A phenylalanine on a helix of the target marks the middle of this site, with methionine and isoleucine a turn to either side and charged residues around the rim. The target is a histidine phosphatase family protein from Flavobacteriaceae, possibly one domain of it, and the binder is a 63-residue minibinder.

Target sequence: MKYFNTLIALSLVLCFACQSDKKTVRQLDIPSGKTPKETKYYLIRHAEKLRDNPSEKNPELSDQGFERSKYWGEYFEDKKLEMFYTTDYMRTFQTMIPIVYPYKDQVQFYEAKDTLFTEEFWTKTYGKKTIIVGHSKTTPKFVNQIIGQDKYKPIPDSINHRLYKVKIDKDGFVAQDTFVNILLQ

Starting binder: MEQERSKRQLLRLLRYVVDIYKDDPDIDPKEFEEMEDFIKNSDDLDEAQKALFQFFTEIFSKK

Modelled complex:
Amino acid sequence: MKYFNTLIALSLVLCFACQSDKKTVRQLDIPSGKTPKETKYYLIRHAEKLRDNPSEKNPELSDQGFERSKYWGEYFEDKKLEMFYTTDYMRTFQTMIPIVYPYKDQVQFYEAKDTLFTEEFWTKTYGKKTIIVGHSKTTPKFVNQIIGQDKYKPIPDSINHRLYKVKIDKDGFVAQDTFVNILLQ
Amino acid sequence: MEQERSKRQLLRLLRYVVDIYKDDPDIDPKEFEEMEDFIKNSDDLDEAQKALFQFFTEIFSKK
Repeated sequence: MKYFNTLIALSLVLCFACQSDKKTVRQLDIPSGKTPKETKYYLIRHAEKLRDNPSEKNPELSDQGFERSKYWGEYFEDKKLEMFYTTDYMRTFQTMIPIVYPYKDQVQFYEAKDTLFTEEFWTKTYGKKTIIVGHSKTTPKFVNQIIGQDKYKPIPDSINHRLYKVKIDKDGFVAQDTFVNILLQ
Repeated sequence: MEQERSKRQLLRLLRYVVDIYKDDPDIDPKEFEEMEDFIKNSDDLDEAQKALFQFFTEIFSKK
């Protein structure tokens, strides 16, 4: 009898702990006139850049960067991308080219400013699968602004293979945010 | 000197895209040649880069 009551109490505590604080999940408003639909964002930093001239403000991709960009093109070919955003730097645009080529679609430009995820951007990308190419600081900041949390830190300078994924469900809830390391094979 | 490096970078980018698109039947090769000439003759490399990126945006969406 006493062990049964103790197990019930312990089990209730574990259940309460398992039901711990419901995540404060951001909910975005469905844009006016849109049918509810899932939205996906894929975000990457530009591939490896040339580093031989420290004074160069707009370096191109290195040979390794071009190889990684080709792999990104192969990786994204079956993801059914619909929107393609990049900054207007050589290294970010060069990274985007193999990704957009199979889709024969337009490349949109955005500025690496403090405010990245605007209502205009949300409306244009709502219900679509979007690839966003940016920079070591810009890319995680963009993710943080989409999810409404200061969660992701700047990408370490040596990392060019990280893929951020954000899924917003048809009701506007941020249902997934994560990153994975995609290794060249 | 530095302007010549930037022109070379833009022309290398154009050639990179040409190599990717060279067998695409929807793309007229003369458009790439005209863009190459534009970059070679440009006096303002920032404007040349913007024009090149706009040109690529138009080319990529051709059907």

None of these binders has been made or tested, and all structures and binding effects are computed predictions.

That phenylalanine is the target's Phe93. The binder covers it and its neighbours with helices 1 and 3. Each mutant is compared with the parent, the best design up to that point.

## Mutant 1

What does D24M do in the loop after helix 1?

Result: The score is essentially unchanged, and the parent stays. Binder Asp24 forms a salt bridge with target Lys104, whereas methionine only rests against it. Binder Asp26 loses its bridge to that lysine too, so these charge pairs seem dispensable here.

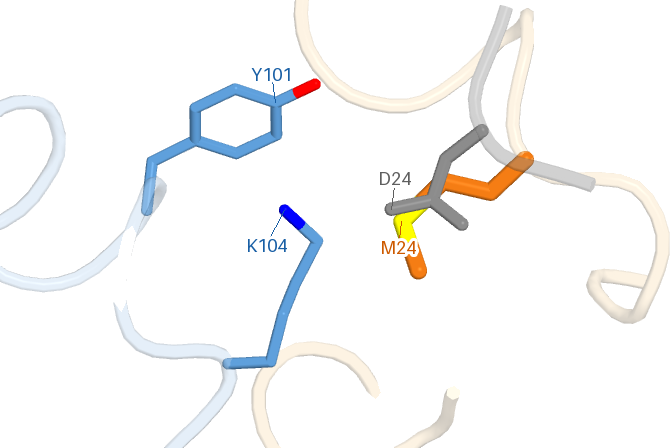
D24M near target Tyr101 and Lys104, with the old side chain gray, the new one orange and target residues blue. Here and below, any dashes link polar atoms that lie close in one sampled model; only those that persist from model to model count as bonds in the text.

## Mutant 2

How does T57N fare on helix 3?

Result: The mutant is superior by the score and becomes the parent. Threonine only grazes target Gln106, Val107 and Phe109. Asparagine settles against the first two and hydrogen-bonds to the Val107 backbone, probably because its amide reaches farther than threonine's hydroxyl.

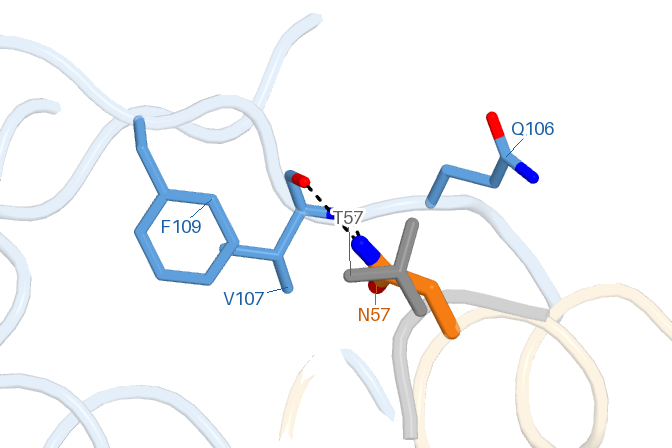
T57N with target Gln106, Val107 and Phe109.

## Mutant 3

What happens with Q9K/L13F, both on helix 1?

Result: By the score, this pair is far superior, and both mutations carry forward. Binder Gln9 lies against target Glu60, while lysine forms a salt bridge with target Glu56 and a hydrogen bond to the backbone of target Asn58. Phe13 keeps leucine's contacts with target Met90, Phe93 and Gln94 and adds Ile97. Binder Phe53 also gains target Tyr89 and Met90. Complementary charge and fuller packing may both contribute.

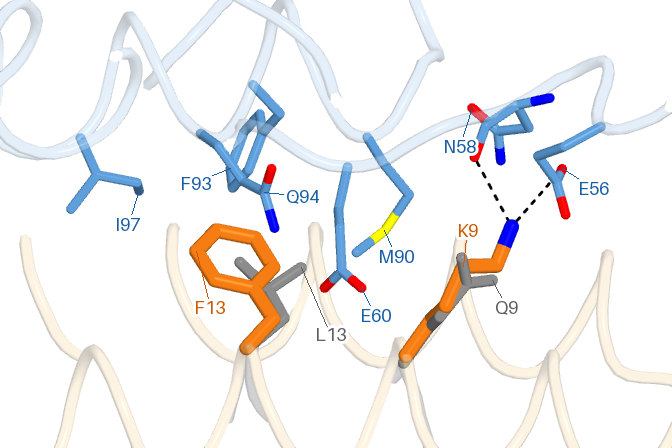
Q9K/L13F with target Glu56, Asn58, Glu60, Met90, Phe93, Gln94 and Ile97.

## Mutant 4

Y16F removes a hydroxyl from helix 1; what follows?

Result: The mutant is inferior by the score and is dropped. Either ring lies against target Phe66, and phenylalanine also touches Lys70. The contacts do not explain the decline, though a hydroxyl may suit a partly exposed position.

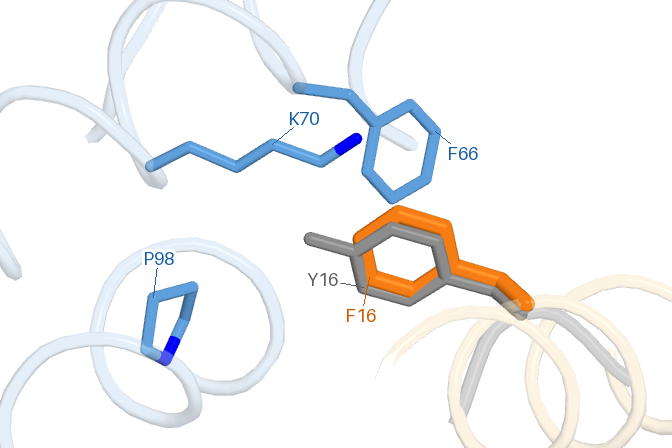
Y16F with target Phe66, Lys70 and Pro98.

## Mutant 5

Where does F53D/F60L, on helix 3, leave the design?

Result: It scores about level with the parent, which is kept. Binder Phe53 covers target Asp88, Tyr89, Met90, Phe93 and Phe109; aspartate gives this up and puts a like charge near Asp88. Position 60 trades packing on target Ile97 for a glancing touch on Lys104.

Meanwhile binder Arg12 gains contacts with target Glu60, Leu61 and Asp63, the last a salt bridge. These may compensate, but the tie is hard to explain from contacts alone.

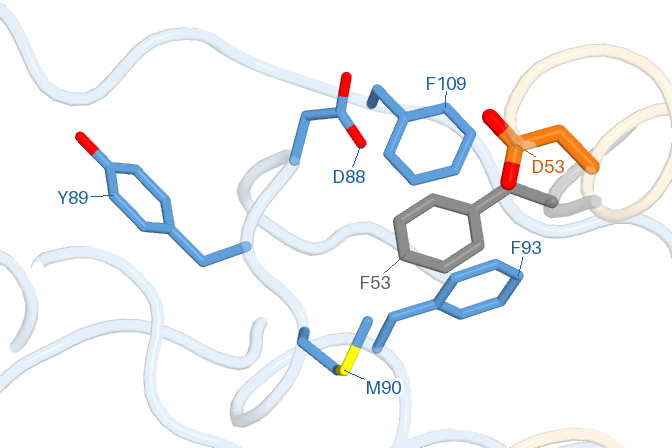
F53D with target Asp88, Tyr89, Met90, Phe93 and Phe109.

## Mutant 6

What about F13V/F53R, one mutation on each contacting helix?

Result: The score rates this mutant far inferior, and it is discarded. Val13 keeps target Met90 and Phe93 but misses Gln94 and Ile97. Arg53 forms a salt bridge with target Asp88 and still touches Phe109, but leaves Tyr89, Met90 and Phe93. The new charge pair apparently cannot make up for the combined changes.

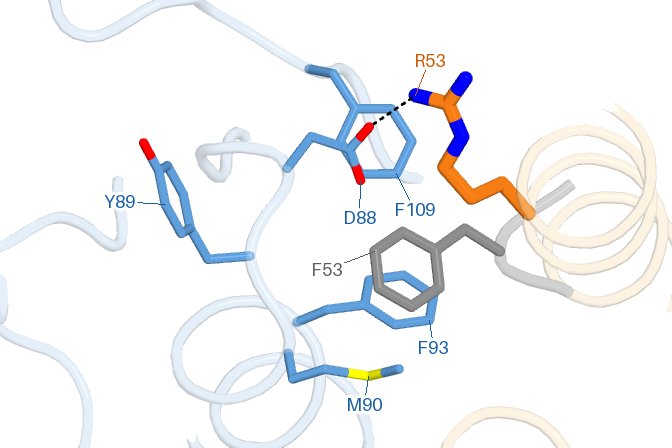
F53R with target Asp88, Tyr89, Met90, Phe93 and Phe109.

## Mutant 7

And F13V alone?

Result: It is inferior by the score, so Phe13 stays. Valine touches target Met90 and Gln94 but loses Phe93 and Ile97, although binder Val17 picks up the latter. A short side chain probably underfills this spot. The decline is smaller than in the double mutant, suggesting that F53R adds a cost of its own.

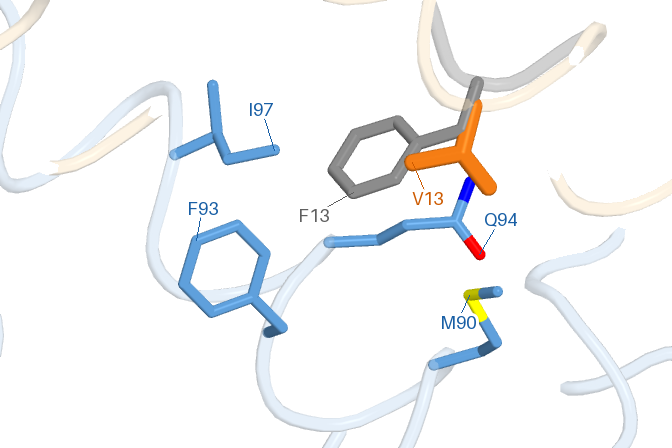
F13V with target Met90, Phe93, Gln94 and Ile97.

## Mutant 8

How does the design respond to Y21M/Q49V?

Result: The pair proves inferior by the score, and neither is kept. On helix 1, Met21 lies against target Tyr101 just as tyrosine does. On helix 3, Gln49 hydrogen-bonds to target Asn58 and the Asp88 backbone and rests on Met90, whereas valine merely brushes Met90. The missing bonds are a plausible cause, though the mutations are not separated.

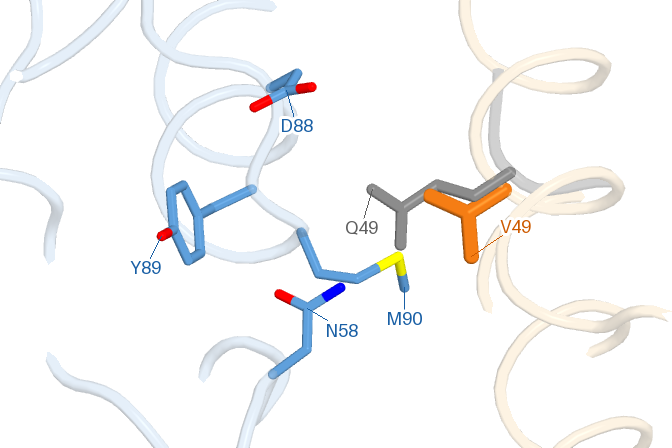
Q49V with target Asn58, Asp88, Tyr89 and Met90.

## Mutant 9

What comes of F56L/F60L on helix 3?

Result: A design superior by the score emerges, and it is the new parent. Leu56 retains the contact with target Phe93. Where Phe60 touches only target Ile97, Leu60 meets Phe93, Ile97 and Val100, and its backbone hydrogen-bonds to that of Asp105. Binder Asn57 gains hydrogen bonds to target Gln106. Together, the smaller side chains may let the helix seat more closely.

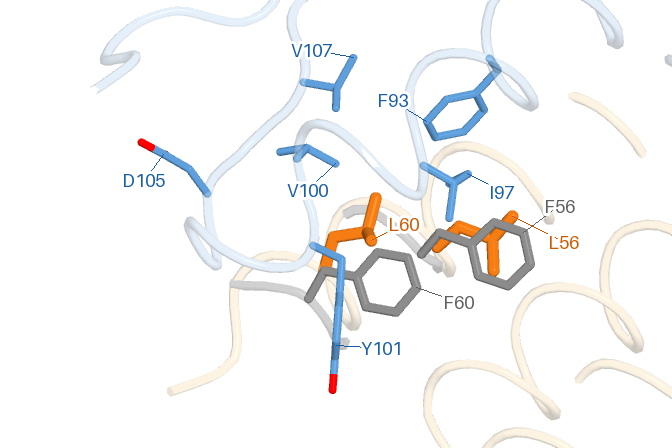
F56L/F60L with target Phe93, Ile97, Val100, Tyr101, Asp105 and Val107.

## Mutant 10

What is the effect of F53Y/K62R?

Result: The score hardly distinguishes it from the parent, which remains. Tyr53 keeps target Asp88, Phe93 and Phe109 but loses Tyr89 and Met90, while binder Arg12 gains contacts around target Glu60 and Phe66. In the binder's tail, Arg62 only skims target Lys104, as lysine does. A similar ring at 53 seems tolerable.

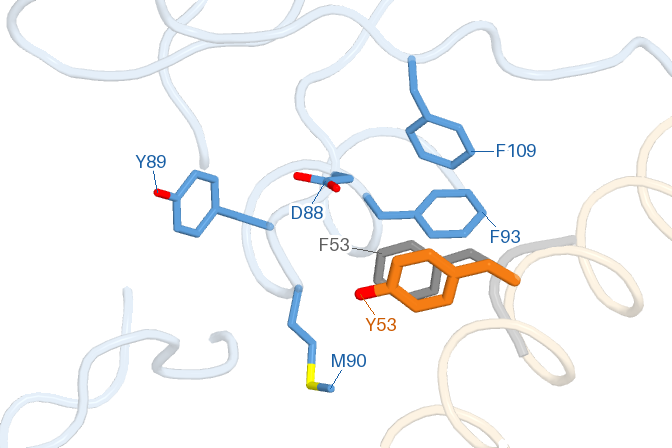
F53Y with target Asp88, Tyr89, Met90, Phe93 and Phe109.

## Mutant 11

How does Q49F compare?

Result: By the score it is inferior, and glutamine stays. The ring packs against target Met90 but cannot reproduce the hydrogen bonds to target Asn58 and the Asp88 backbone. Binder Asn57 also loses its bonds to target Gln106. As with valine, a nonpolar side chain appears ill suited to these polar partners.

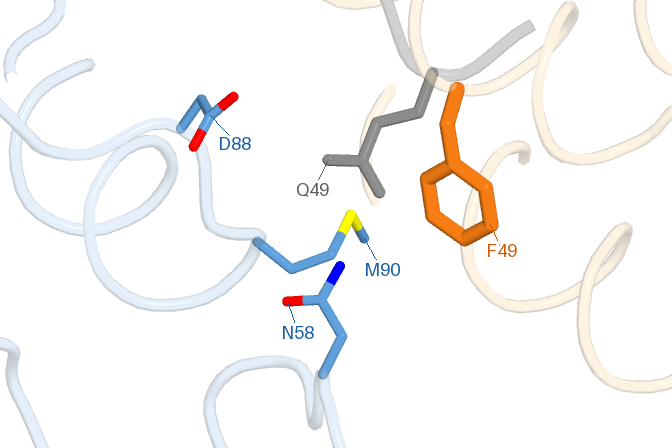
Q49F with target Asn58, Asp88 and Met90.

## Mutant 12

What does F53L/L60Q bring?

Result: This combination is far inferior by the score and is set aside. Of the ring's target partners, Leu53 retains only Phe93. Gln60 keeps target Val100 and the backbone bond to Asp105 but loses Phe93 and Ile97. Both mutations thin the cover over the hydrophobic centre, and either could drive the decline.

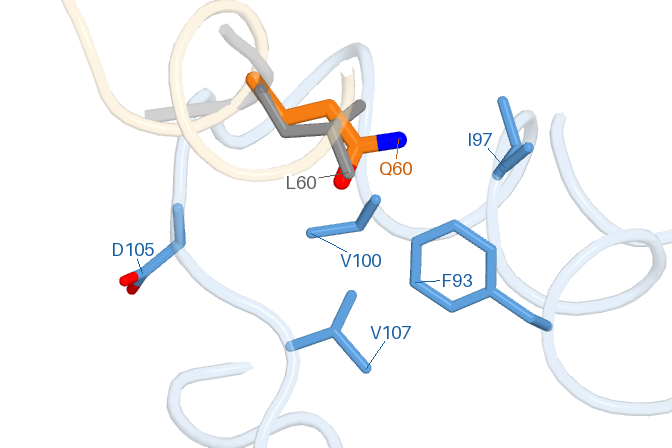
L60Q with target Phe93, Ile97, Val100, Asp105 and Val107.

## Mutant 13

What happens when helix 3 takes E58F?

Result: The score is about the same, and the parent stands. Binder Glu58 scarcely reaches target Gln106, and phenylalanine finds no lasting partner. Binder Asn57 and Ser61 lose their hydrogen bonds to Gln106, which suggests those bonds count for little.

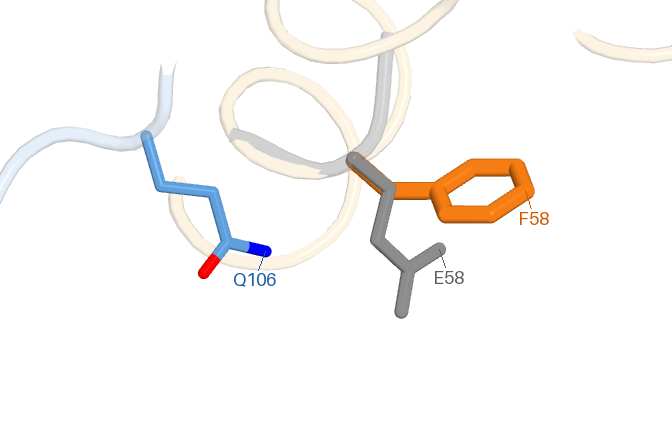
E58F with target Gln106.

## Mutant 14

And F53M by itself?

Result: The mutant comes out far inferior by the score, so Phe53 stays. Methionine reaches target Phe93 and Phe109 but not Asp88, Tyr89 or Met90, and binder Tyr16 and Val17 slip off target Ile97. A flexible chain may fill this space less well than a ring. That cannot be the whole story, since aspartate is tolerated alongside F60L in an earlier parent.

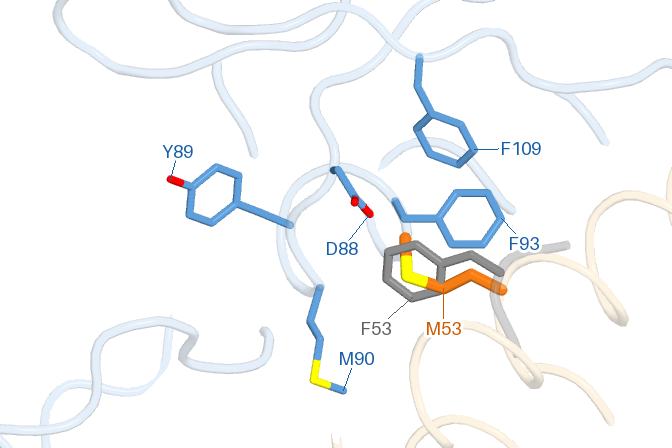
F53M with target Asp88, Tyr89, Met90, Phe93 and Phe109.

## Mutant 15

How does I20E play out on helix 1?

Result: It is superior by the score and takes over as parent. Isoleucine rests on target Tyr101, whereas glutamate forms a salt bridge with target Lys70. Binder Lys62 gains a backbone hydrogen bond to target Lys104, though binder Tyr16 and Val17 leave Ile97. A polar side chain seems to suit this edge of the site.

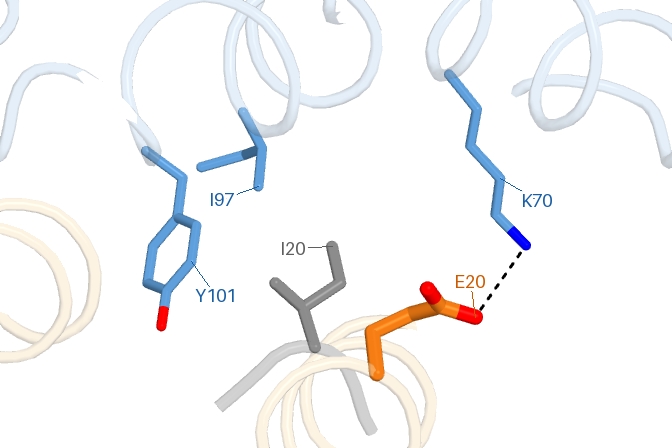
I20E with target Lys70, Ile97 and Tyr101.

## Mutant 16

What follows from E20Y/E58S?

Result: The score finds the pair inferior, and the parent is retained. Tyr20 exchanges the bridge to target Lys70 for packing on Ile97, Pro98 and Tyr101. Ser58 loses only a faint touch on target Gln106, making position 20 the likelier cause. Extra packing does not guarantee stronger predicted binding.

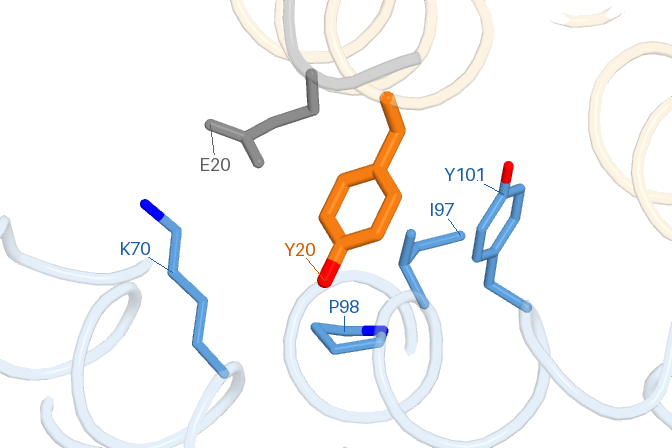
E20Y with target Lys70, Ile97, Pro98 and Tyr101.

## Mutant 17

Where does E20Q/N57S land?

Result: The two designs are roughly equal by the score, and the parent stays. Gln20 loses the salt bridge and only grazes target Lys70. Ser57 gives up target Gln106 but preserves the packing and backbone hydrogen bond at Val107. Polarity at 20 may therefore matter more than charge, and even a short side chain can serve at 57.

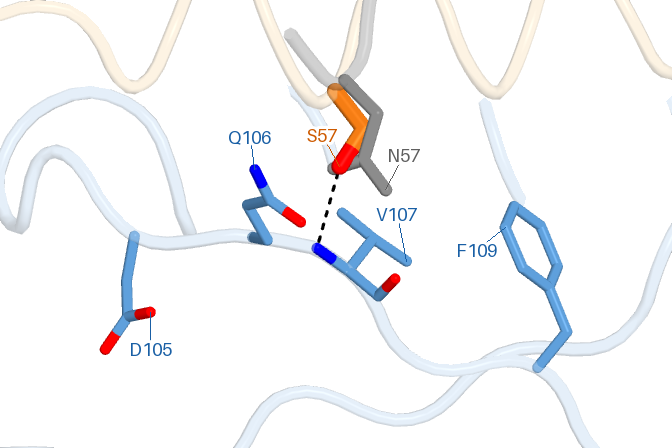
E20Q/N57S, showing N57S with target Asp105, Gln106, Val107 and Phe109.

## What the target wants

The best design is mutant 15, carrying Q9K/L13F/I20E/F56L/T57N/F60L. It is far superior to the start by the score, and its interface is predicted with confidence.

Final binder: MEQERSKRKLLRFLRYVVDEYKDDPDIDPKEFEEMEDFIKNSDDLDEAQKALFQFLNEILSKK

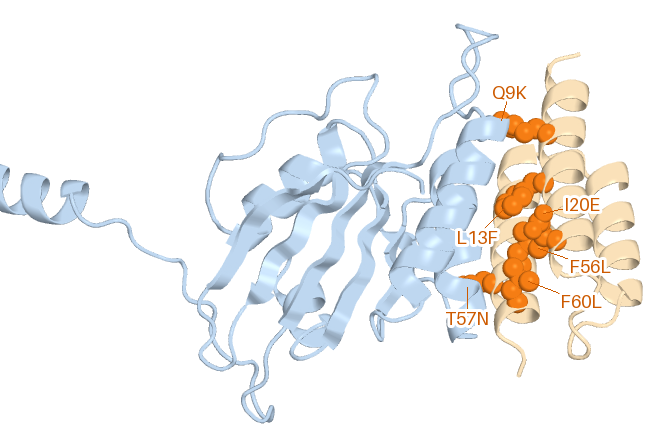
The final complex, with the target pale blue, the binder pale orange and side chains that differ from the start as orange spheres.

The predictions favor a hydrophobic centre over target Met90, Phe93 and Ile97, with phenylalanine at binder position 13, an aromatic ring at 53, and leucines, supported as a pair, at 56 and 60.

Around it they favor polar side chains on the binder: Gln49 toward target Asn58 and Asp88, a hydrogen-bonding residue at 57 for the target's Val107 backbone, and glutamate or perhaps glutamine at 20 near target Lys70. Tyrosine is preferred at 16. Lys9 complements target Glu56, though its benefit is not separated from that of Phe13. Binder positions 24, 58 and 62 appear tolerant.

They disfavor valine at 13, phenylalanine at 16, nonpolar residues at 49 and methionine at 53. On evidence from double mutants, arginine or leucine at 53, glutamine at 60 and tyrosine at 20 also look best avoided.